The target is an XRE family transcriptional regulator from Cyanophyceae, or possibly one domain of it.

Target sequence: MQSYYPWNTEAFVSWLRQELTHHDKQSLAAILRVPRHVLRAWLTEPIPSLTLAHLRAIASYKAWNLNQVTEWLGLQPAHVQELMDQAVAETRISLR

Starting binder, a 63-residue minibinder: SISIEELREVLEEVLKEDYPGYYENFKKVKDEKEIRIWAKFFLQSKSFKKKFLKALEKYKKSQ

Predicted structure:
């Protein structure tokens, strides 16, 4: 389900655009382990949607831990908890 | 200048129409600092800000 909390979307989109000054979209999407249409949606939607898996891929790329990513993006504790709960639910469904 | 009460009422009204998921969460927000965080988040959008200013004008005429 989509999370409905304010967060620092400007920091995220600005960072994506800066990365695109030295990666093409295909390369950046591969680095972040997302389909190219997801990267395009992040750049065009008024409020991008992020999952816990996306945050972990970003953390890996930046060589940060998850807390550094959530602090950088201004994710509130309730928002982070909701993303973690969603990831746990998806894992349980996938482990059939 | 806009009071925190006006900010909350007008922001809530615009969110209800276009962002019902955010609206449901915003109704639970009581703290002034949190209300201002929500306002900053949405008012950075030119289209939302335009709707907000229109709704603010309507609200002030009804007072």
């Amino acid at each position: 389900m989509q999370s409905y909390y304010p967060w620092n979307t400007e920091a995220f989109v600005s960072w994506l655009r800066q990365e695109l000054t030295h990666h093409d979209k295909q390369s950046l999407a591969a680095i972040l382990r997302v389909p190219r249409h997801v990267l395009r949606a992040w750049l065009t939607e008024p409020i991008p949607s992020l999952t816990l898996a996306h945050l972990r891929a970003i953390a890996s790329y930046k060589a940060w831990n998850l807390n550094q990513v959530t602090e950088w993006l201004g994710l509130q504790p309730a928002h982070v908890q909701e993303l973690m709960d969603q990831a746990v639910a998806e894992t349980r469904i996938s482990l059939r | 200048s806009i009071s925190i009460e006006e900010l909350r009422e007008v922001l809530e009204e615009v969110l209800k129409e276009d962002y019902p998921g955010y609206y449901e969460n915003f109704k639970k927000v009581k703290d002034e600092k949190e209300i201002r965080i929500w306002a900053k988040f949405f008012l950075q959008s030119k289209s939302f800000k335009k709707k907000f200013l229109k709704a603010l004008e309507k609200y002030k005429k009804s007072q």

The target site comprises loop residues S3, Y4, Y5, P6, W7, P46, I47 and Q76, together with helical residues T9, E10 and E82. All structures and effects on binding reported here come from computation, and none has been measured.

In the starting design, Y22 on the binder's second helix lies against target Y4, Y5 and I47, while nearby N25 hydrogen-bonds to the target's Y4 backbone. On the binder's third helix, W38 meets target P6, F41 contacts target P6, W7, T9 and I47, and Q44 hydrogen-bonds to target T9. Each variant is built from and compared with the reference, the best design up to that point.

## Variant 1: N25Q+F41L

N25Q+F41L ranks far lower than the starting design. The model cannot place the binder reliably, so its new contacts are unknown. Glutamine lengthens the side chain that bonded to the target's Y4 backbone, and leucine removes the ring lying against target P6 and W7. Either change could be responsible.

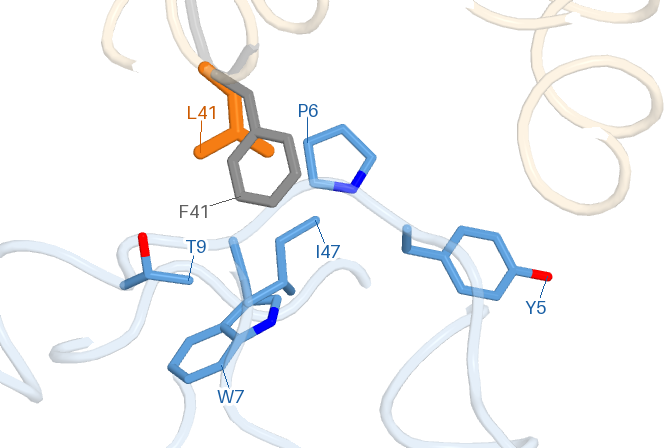
F41L near target Y5, P6, W7, T9 and I47, with the variant laid onto the reference pose; the old side chain is gray, the new one orange and target residues blue. Throughout, dashed lines are the polar contacts of just the one model drawn; the text goes by what most predictions agree on, which may be fewer bonds.

## Variant 2: F41E

With F41E, predicted binding is much weaker. No dependable pose emerges. Binder F41 occupies a largely nonpolar patch formed by target P6, W7, T9 and I47, where a carboxylate would probably lose its surrounding water without finding a charged partner.

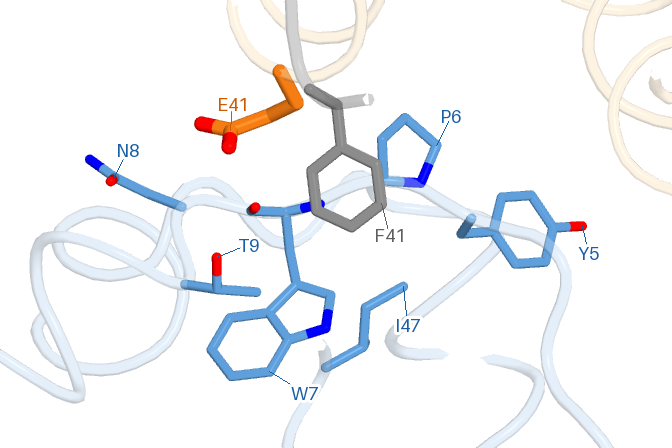
F41E with target Y5, P6, W7, N8, T9 and I47.

## Variant 3: Y19N

Y19N is predicted to be severely damaging. Binder Y19 sits in a loop and only grazes target I47, yet the variant has no well-defined binding position. So slight a contact does not explain the result; the ring may also support the binder's own shape.

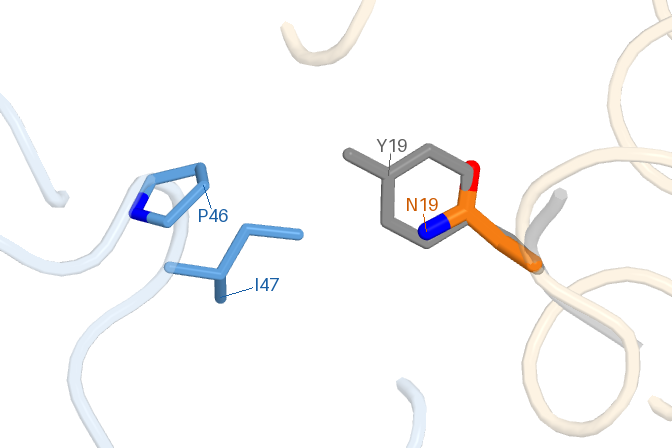
Y19N near target P46 and I47, with the variant laid onto the reference pose.

## Variant 4: Y22W+N25E

The pair Y22W+N25E is far inferior by the score. Its placement on the target is uncertain. Tryptophan enlarges the ring facing target Y4, Y5 and I47, while glutamate puts a negative charge where asparagine bonded to the target's Y4 backbone. Their separate effects cannot be resolved here.

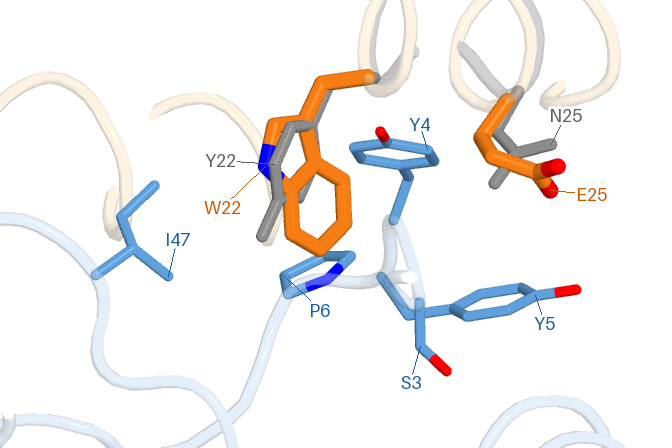
Y22W+N25E near target S3, Y4, Y5, P6 and I47, with the variant laid onto the reference pose.

## Variant 5: N25K

N25K ranks higher and becomes the reference. In place of asparagine's hydrogen bond to the target's Y4 backbone, lysine lies along target Y4 and Y5, hydrogen-bonds to Y5 and forms a salt bridge with target E82. The pose shifts, bringing binder F42 against target I47.

Lysine plausibly suits this position because its hydrocarbon stem can rest on aromatic rings while its positive tip reaches an acid. Glutamine and glutamate, present in variants 1 and 4, lack that positive charge, although neither appears there alone.

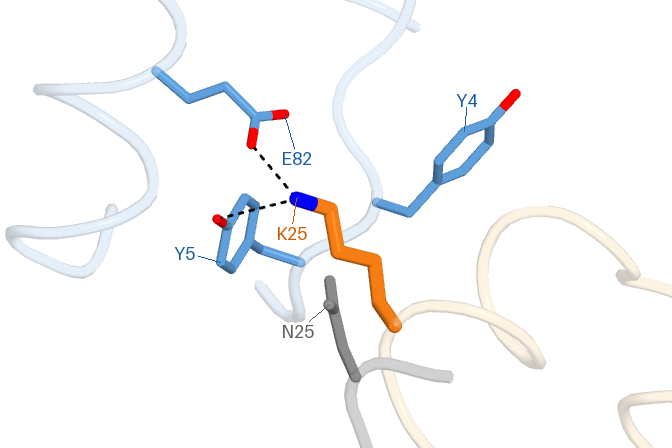
N25K with target Y4, Y5 and E82.

## Variant 6: Y19I+F42V

By the model, Y19I+F42V is less likely to bind than the N25K reference. Both original rings rest against target I47 in that reference, whereas I19 only brushes it and V42 makes no lasting target contact. Elsewhere, binder Q44 gains a hydrogen bond to the target's T9 backbone and a contact with target E10, and binder F48 reaches target I47. These gains apparently do not make up for shortening the two side chains.

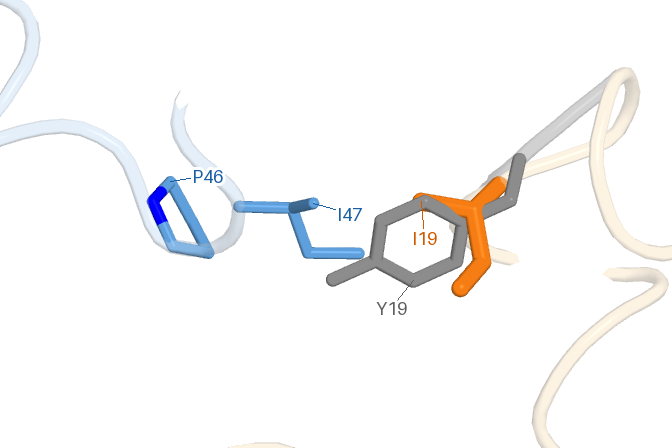
Y19I with target P46 and I47.

## Variant 7: Y22F+F41M

Predicted binding is much weaker for Y22F+F41M. Binder F22 retains target Y4 and I47 but loses Y5, while M41 touches the same target residues as the phenylalanine it replaces. The contact of binder Y19 with target I47 and the salt bridge from binder K25 to target E82 both disappear. A flexible methionine may reach the same neighbors without seating the binder as a rigid ring does, but the two replacements are not separated here.

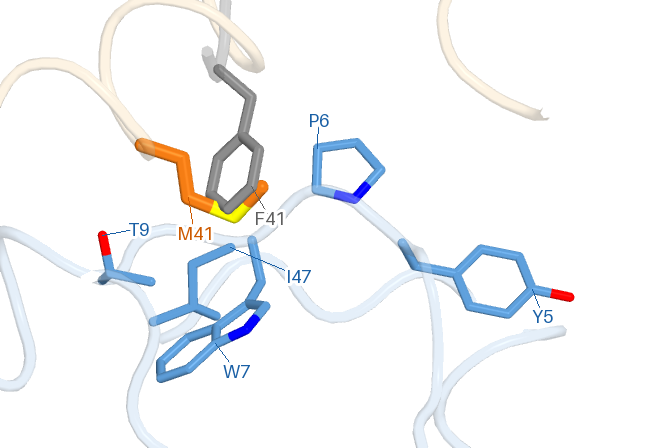
F41M with target Y5, P6, W7, T9 and I47.

## Variant 8: Y19N

On the N25K background, Y19N again ranks far lower. The tyrosine it removes now makes a substantial contact with target I47, and the model finds no convincing arrangement without it. A small polar amide is probably a poor cover for isoleucine, though the same outcome in variant 3 suggests that Y19 does more than supply this contact.

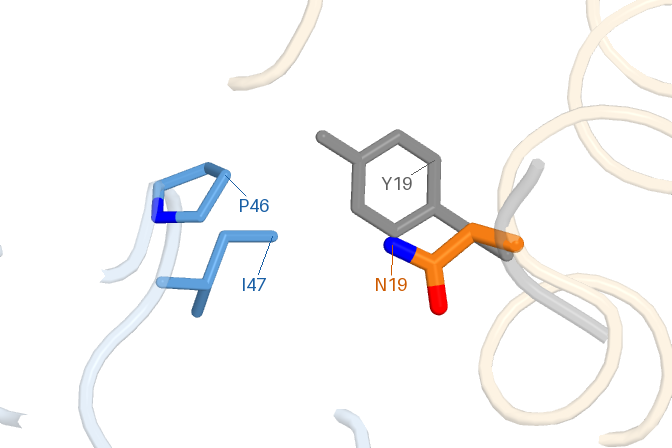
Y19N beside target P46 and I47, with the variant superimposed on the reference pose.

## Variant 9: W38F+F41I

W38F+F41I is predicted to be highly damaging. The complex is too uncertain for new contacts to be assigned. Both original binder residues lie against target P6, and proline rings stack favorably on aromatic faces. Shrinking one aromatic side chain and removing the other may undermine that arrangement, although the share of each replacement is unknown.

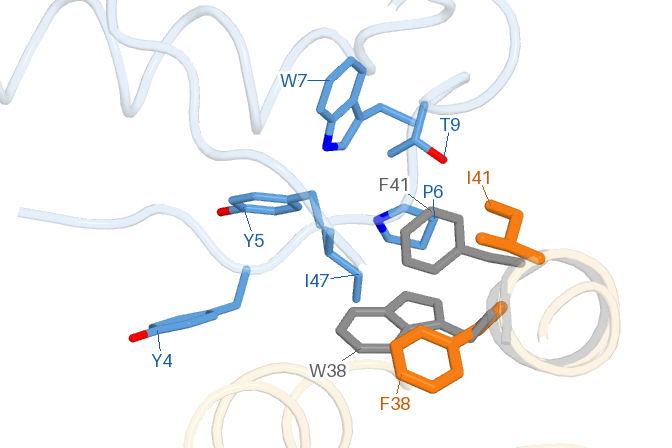
W38F+F41I near target Y4, Y5, P6, W7, T9 and I47, with the variant laid onto the reference pose.

## Variant 10: G21N+S45I

G21N+S45I is superior by the score, and both replacements join N25K in the reference. On the second helix, binder G21 hardly reaches target Y4, whereas N21 rests against it and forms a hydrogen bond with it. In the loop after the third helix, binder S45 has no persistent partner, whereas I45 meets the nonpolar side chains of target P46 and I47. Each replacement extends the interface with chemistry suited to its neighbors, so either or both may account for the gain.

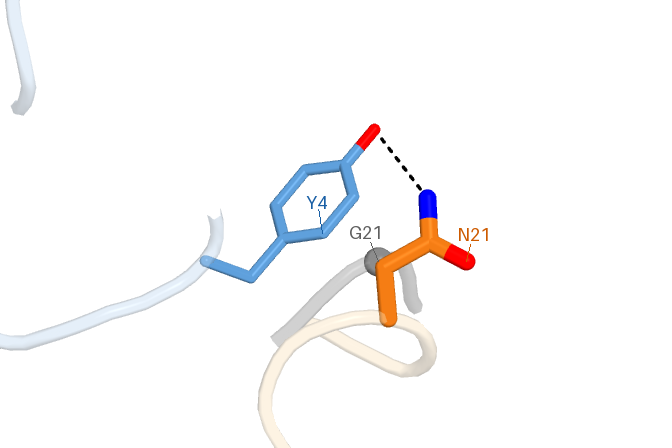
G21N with target Y4.

## Variant 11: F42M

F42M ranks lower than the updated reference. Binder F42 lies against target I47, but methionine holds no stable contact with the target, and the binder adopts another pose. As with valine in variant 6, nonpolar character alone seems insufficient to keep this contact.

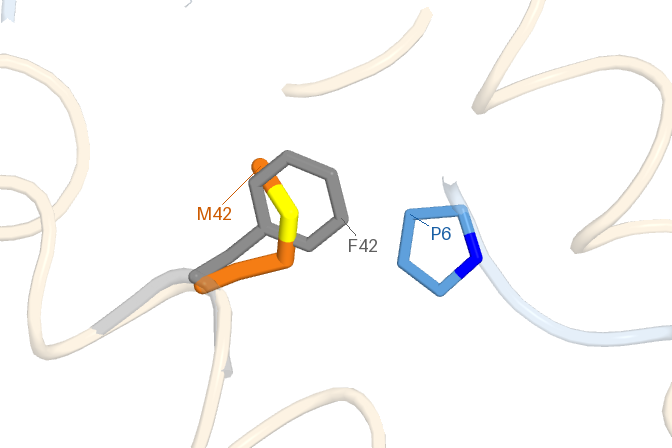
F42M with target P6, with the reference binder laid onto the new pose.

## Variant 12: Y22F

Y22F is predicted to be tolerated, ranking about level with the reference, which keeps its tyrosine. Binder F22 contacts target Y4, Y5 and I47 just as Y22 does, suggesting that the ring matters here and the hydroxyl adds little. This makes F41M the likelier cause of the loss in variant 7, although that variant has an earlier background.

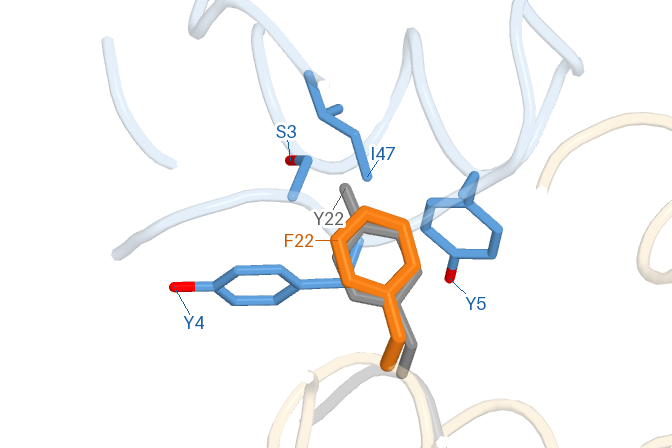
Y22F with target S3, Y4, Y5 and I47.

## Variant 13: F41N+Q44E

The model rates F41N+Q44E far less likely to bind. The binder settles in a different pose, with N41 away from the target P6, W7, T9 and I47 patch. It instead touches target Y5, hydrogen-bonds to the target's Y4 backbone and uses its own backbone to bond with target Q76. Binder E44 lacks glutamine's hydrogen bond to target T9 and only skims Q76. The new polar contacts appear to be a poor exchange for the original ones, though neither replacement is isolated.

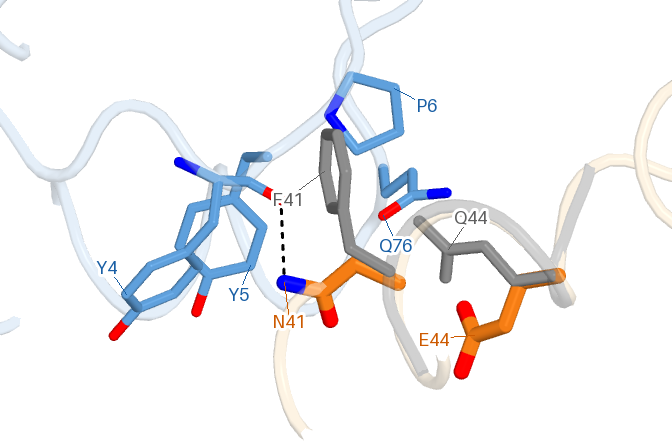
F41N+Q44E with target Y4, Y5, P6 and Q76, with the reference binder laid onto the new pose.

## Variant 14: F41K

F41K is far inferior by the score. The model does not settle on a binding mode. Like glutamate in variant 2, lysine brings a charge to the nonpolar patch around target P6 and I47, so charge of either sign appears unsuitable at binder position 41.

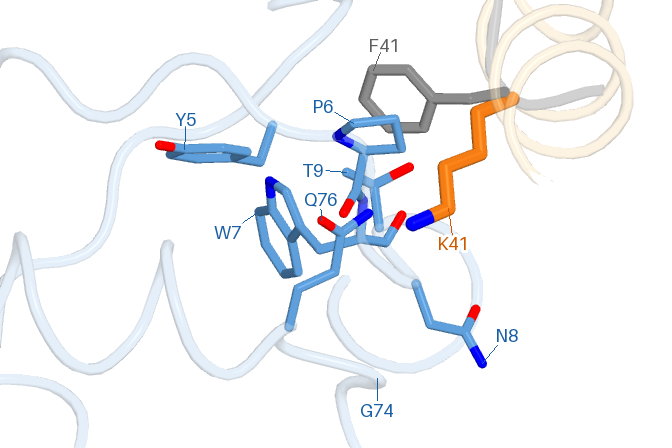
F41K near target Y5, P6, W7, T9 and Q76, with the variant laid onto the reference pose.

## Variant 15: F42L

For F42L, predicted binding is much weaker. Leucine fails to maintain the contact of binder F42 with target I47, and the pose changes. Valine, methionine and leucine all lose this contact, which suggests a need for the reach and flat face of phenylalanine. The contacts do not show why leucine costs more than methionine.

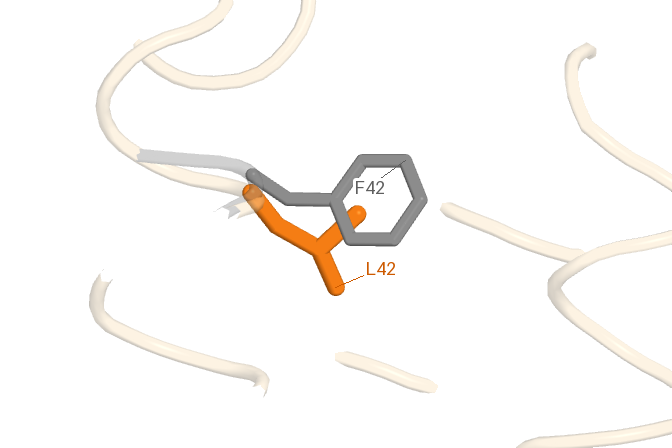
F42L with the reference binder laid onto the new pose, where no target residue is close enough to be drawn.

## Variant 16: Y22L+E34F

Y22L+E34F ranks far below the reference. No trustworthy complex is obtained. Leucine removes the binder ring that meets target Y4, Y5 and I47, while phenylalanine replaces a third-helix glutamate in only marginal contact with target Q76. Loss of the ring is a plausible cause, but an effect of E34F cannot be excluded.

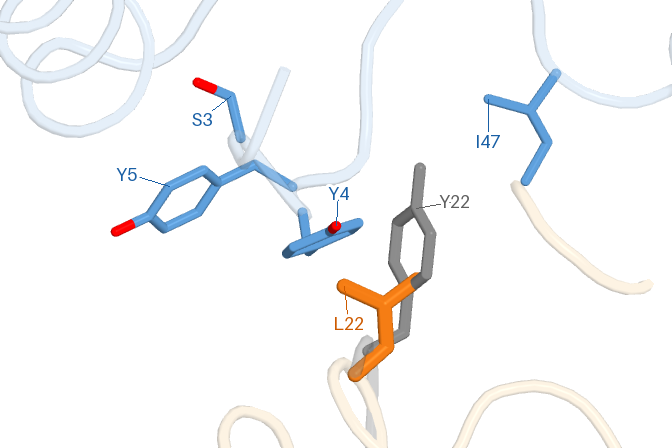
Y22L near target S3, Y4, Y5 and I47, with the variant laid onto the reference pose.

## Variant 17: F41L

F41L on its own is predicted to be severely damaging. Leucine preserves nonpolar character at binder position 41, yet the binder no longer has a reliable pose. The patch at target P6, W7, T9 and I47 thus seems to require the shape of phenylalanine as well. This replacement may also have been enough to cause the loss in variant 1.

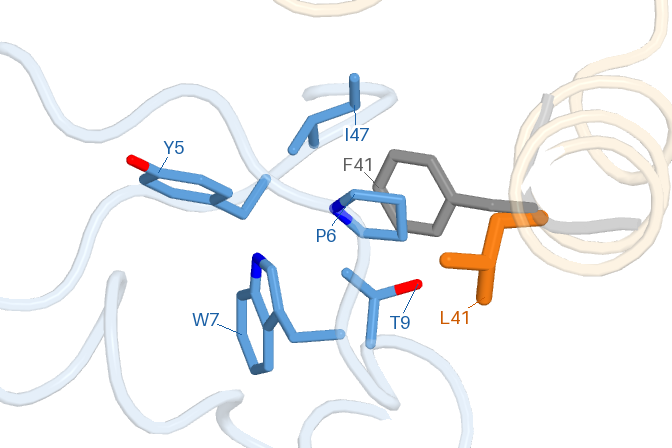
F41L beside target Y5, P6, W7, T9 and I47, with the variant superimposed on the reference pose.

## Variant 18: Y22F+F41Y

Y22F+F41Y is much less likely to bind, by the model. Its position on the target is unresolved. Because Y22F alone is tolerated on this same reference, the loss points to F41Y or to its combination with Y22F. The added hydroxyl may crowd the patch around target P6 and W7, or be buried there without a partner.

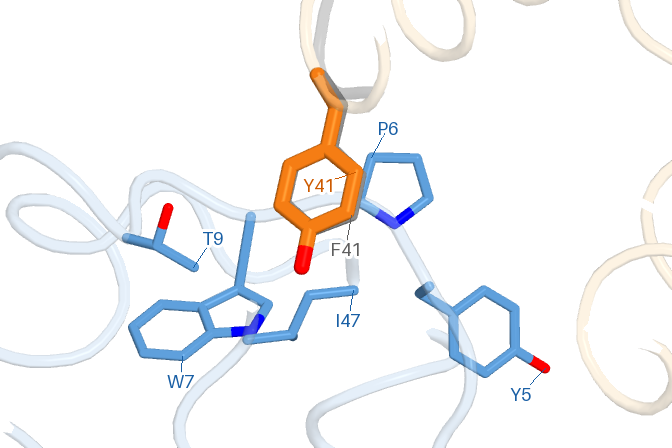
F41Y near target Y5, P6, W7, T9 and I47, with the variant laid onto the reference pose.

## Variant 19: Y22W+Q44R

Y22W+Q44R is predicted to be advantageous, and both replacements are retained. Binder W22 keeps the contacts with target Y4, Y5 and I47, and its larger ring also reaches target P6. Binder R44 gives up glutamine's hydrogen bond to target T9 and lies against target E10. The opposite charges may help, although no salt bridge is seen, and the gain cannot be assigned to either replacement alone.

Tryptophan is evidently acceptable at position 22 in this background. That casts suspicion on N25E in variant 4, where an acid occupies the position from which lysine reaches target E82.

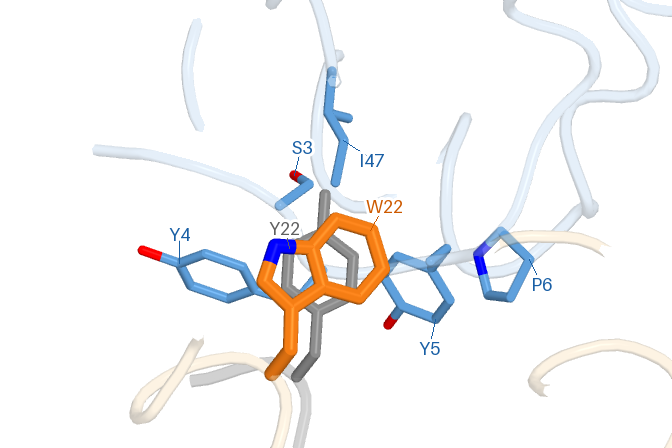
Y22W with target S3, Y4, Y5, P6 and I47.

## The resulting design

The best design is variant 19, which carries G21N+Y22W+N25K+Q44R+S45I. It ranks far higher than the starting design, and its interface is predicted with confidence.

Final sequence: SISIEELREVLEEVLKEDYPNWYEKFKKVKDEKEIRIWAKFFLRIKSFKKKFLKALEKYKKSQ

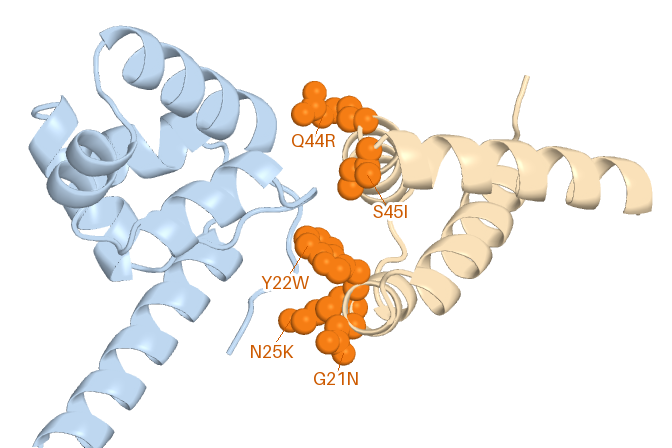
The final complex, with the target in pale blue, the binder in pale orange and side chains that differ from the start as orange spheres.

## What the predictions favor

The predictions favor an aromatic binder surface covering target Y4 to W7 and I47. Binder F41, against target P6, W7, T9 and I47, appears especially restrictive: every variant that replaces it ranks far lower, whether the new residue is charged, polar, aliphatic or tyrosine. Binder F42 and Y19, both against target I47, are also best kept. Position 22 accepts tyrosine, phenylalanine or tryptophan, with tryptophan covering the most target residues. Binder I37 and W38 flank target P6 in the final model, but neither is tested individually.

Around this core, the model favors side chains matched to their neighbors. Lysine at binder position 25, which lies along target Y4 and pairs with target E82, is the only replacement predicted to help on its own. Asparagine at 21 bonds to target Y4, isoleucine at 45 covers target P46 and I47, and arginine at 44 meets target E10, though each is supported only as part of a pair.

The changes to avoid are trading the interface rings for smaller or more flexible side chains and putting charged or polar groups at position 41. Acids at binder positions 25 and 44, near target E82 and E10, also look unfavorable, although that evidence comes only from combined replacements.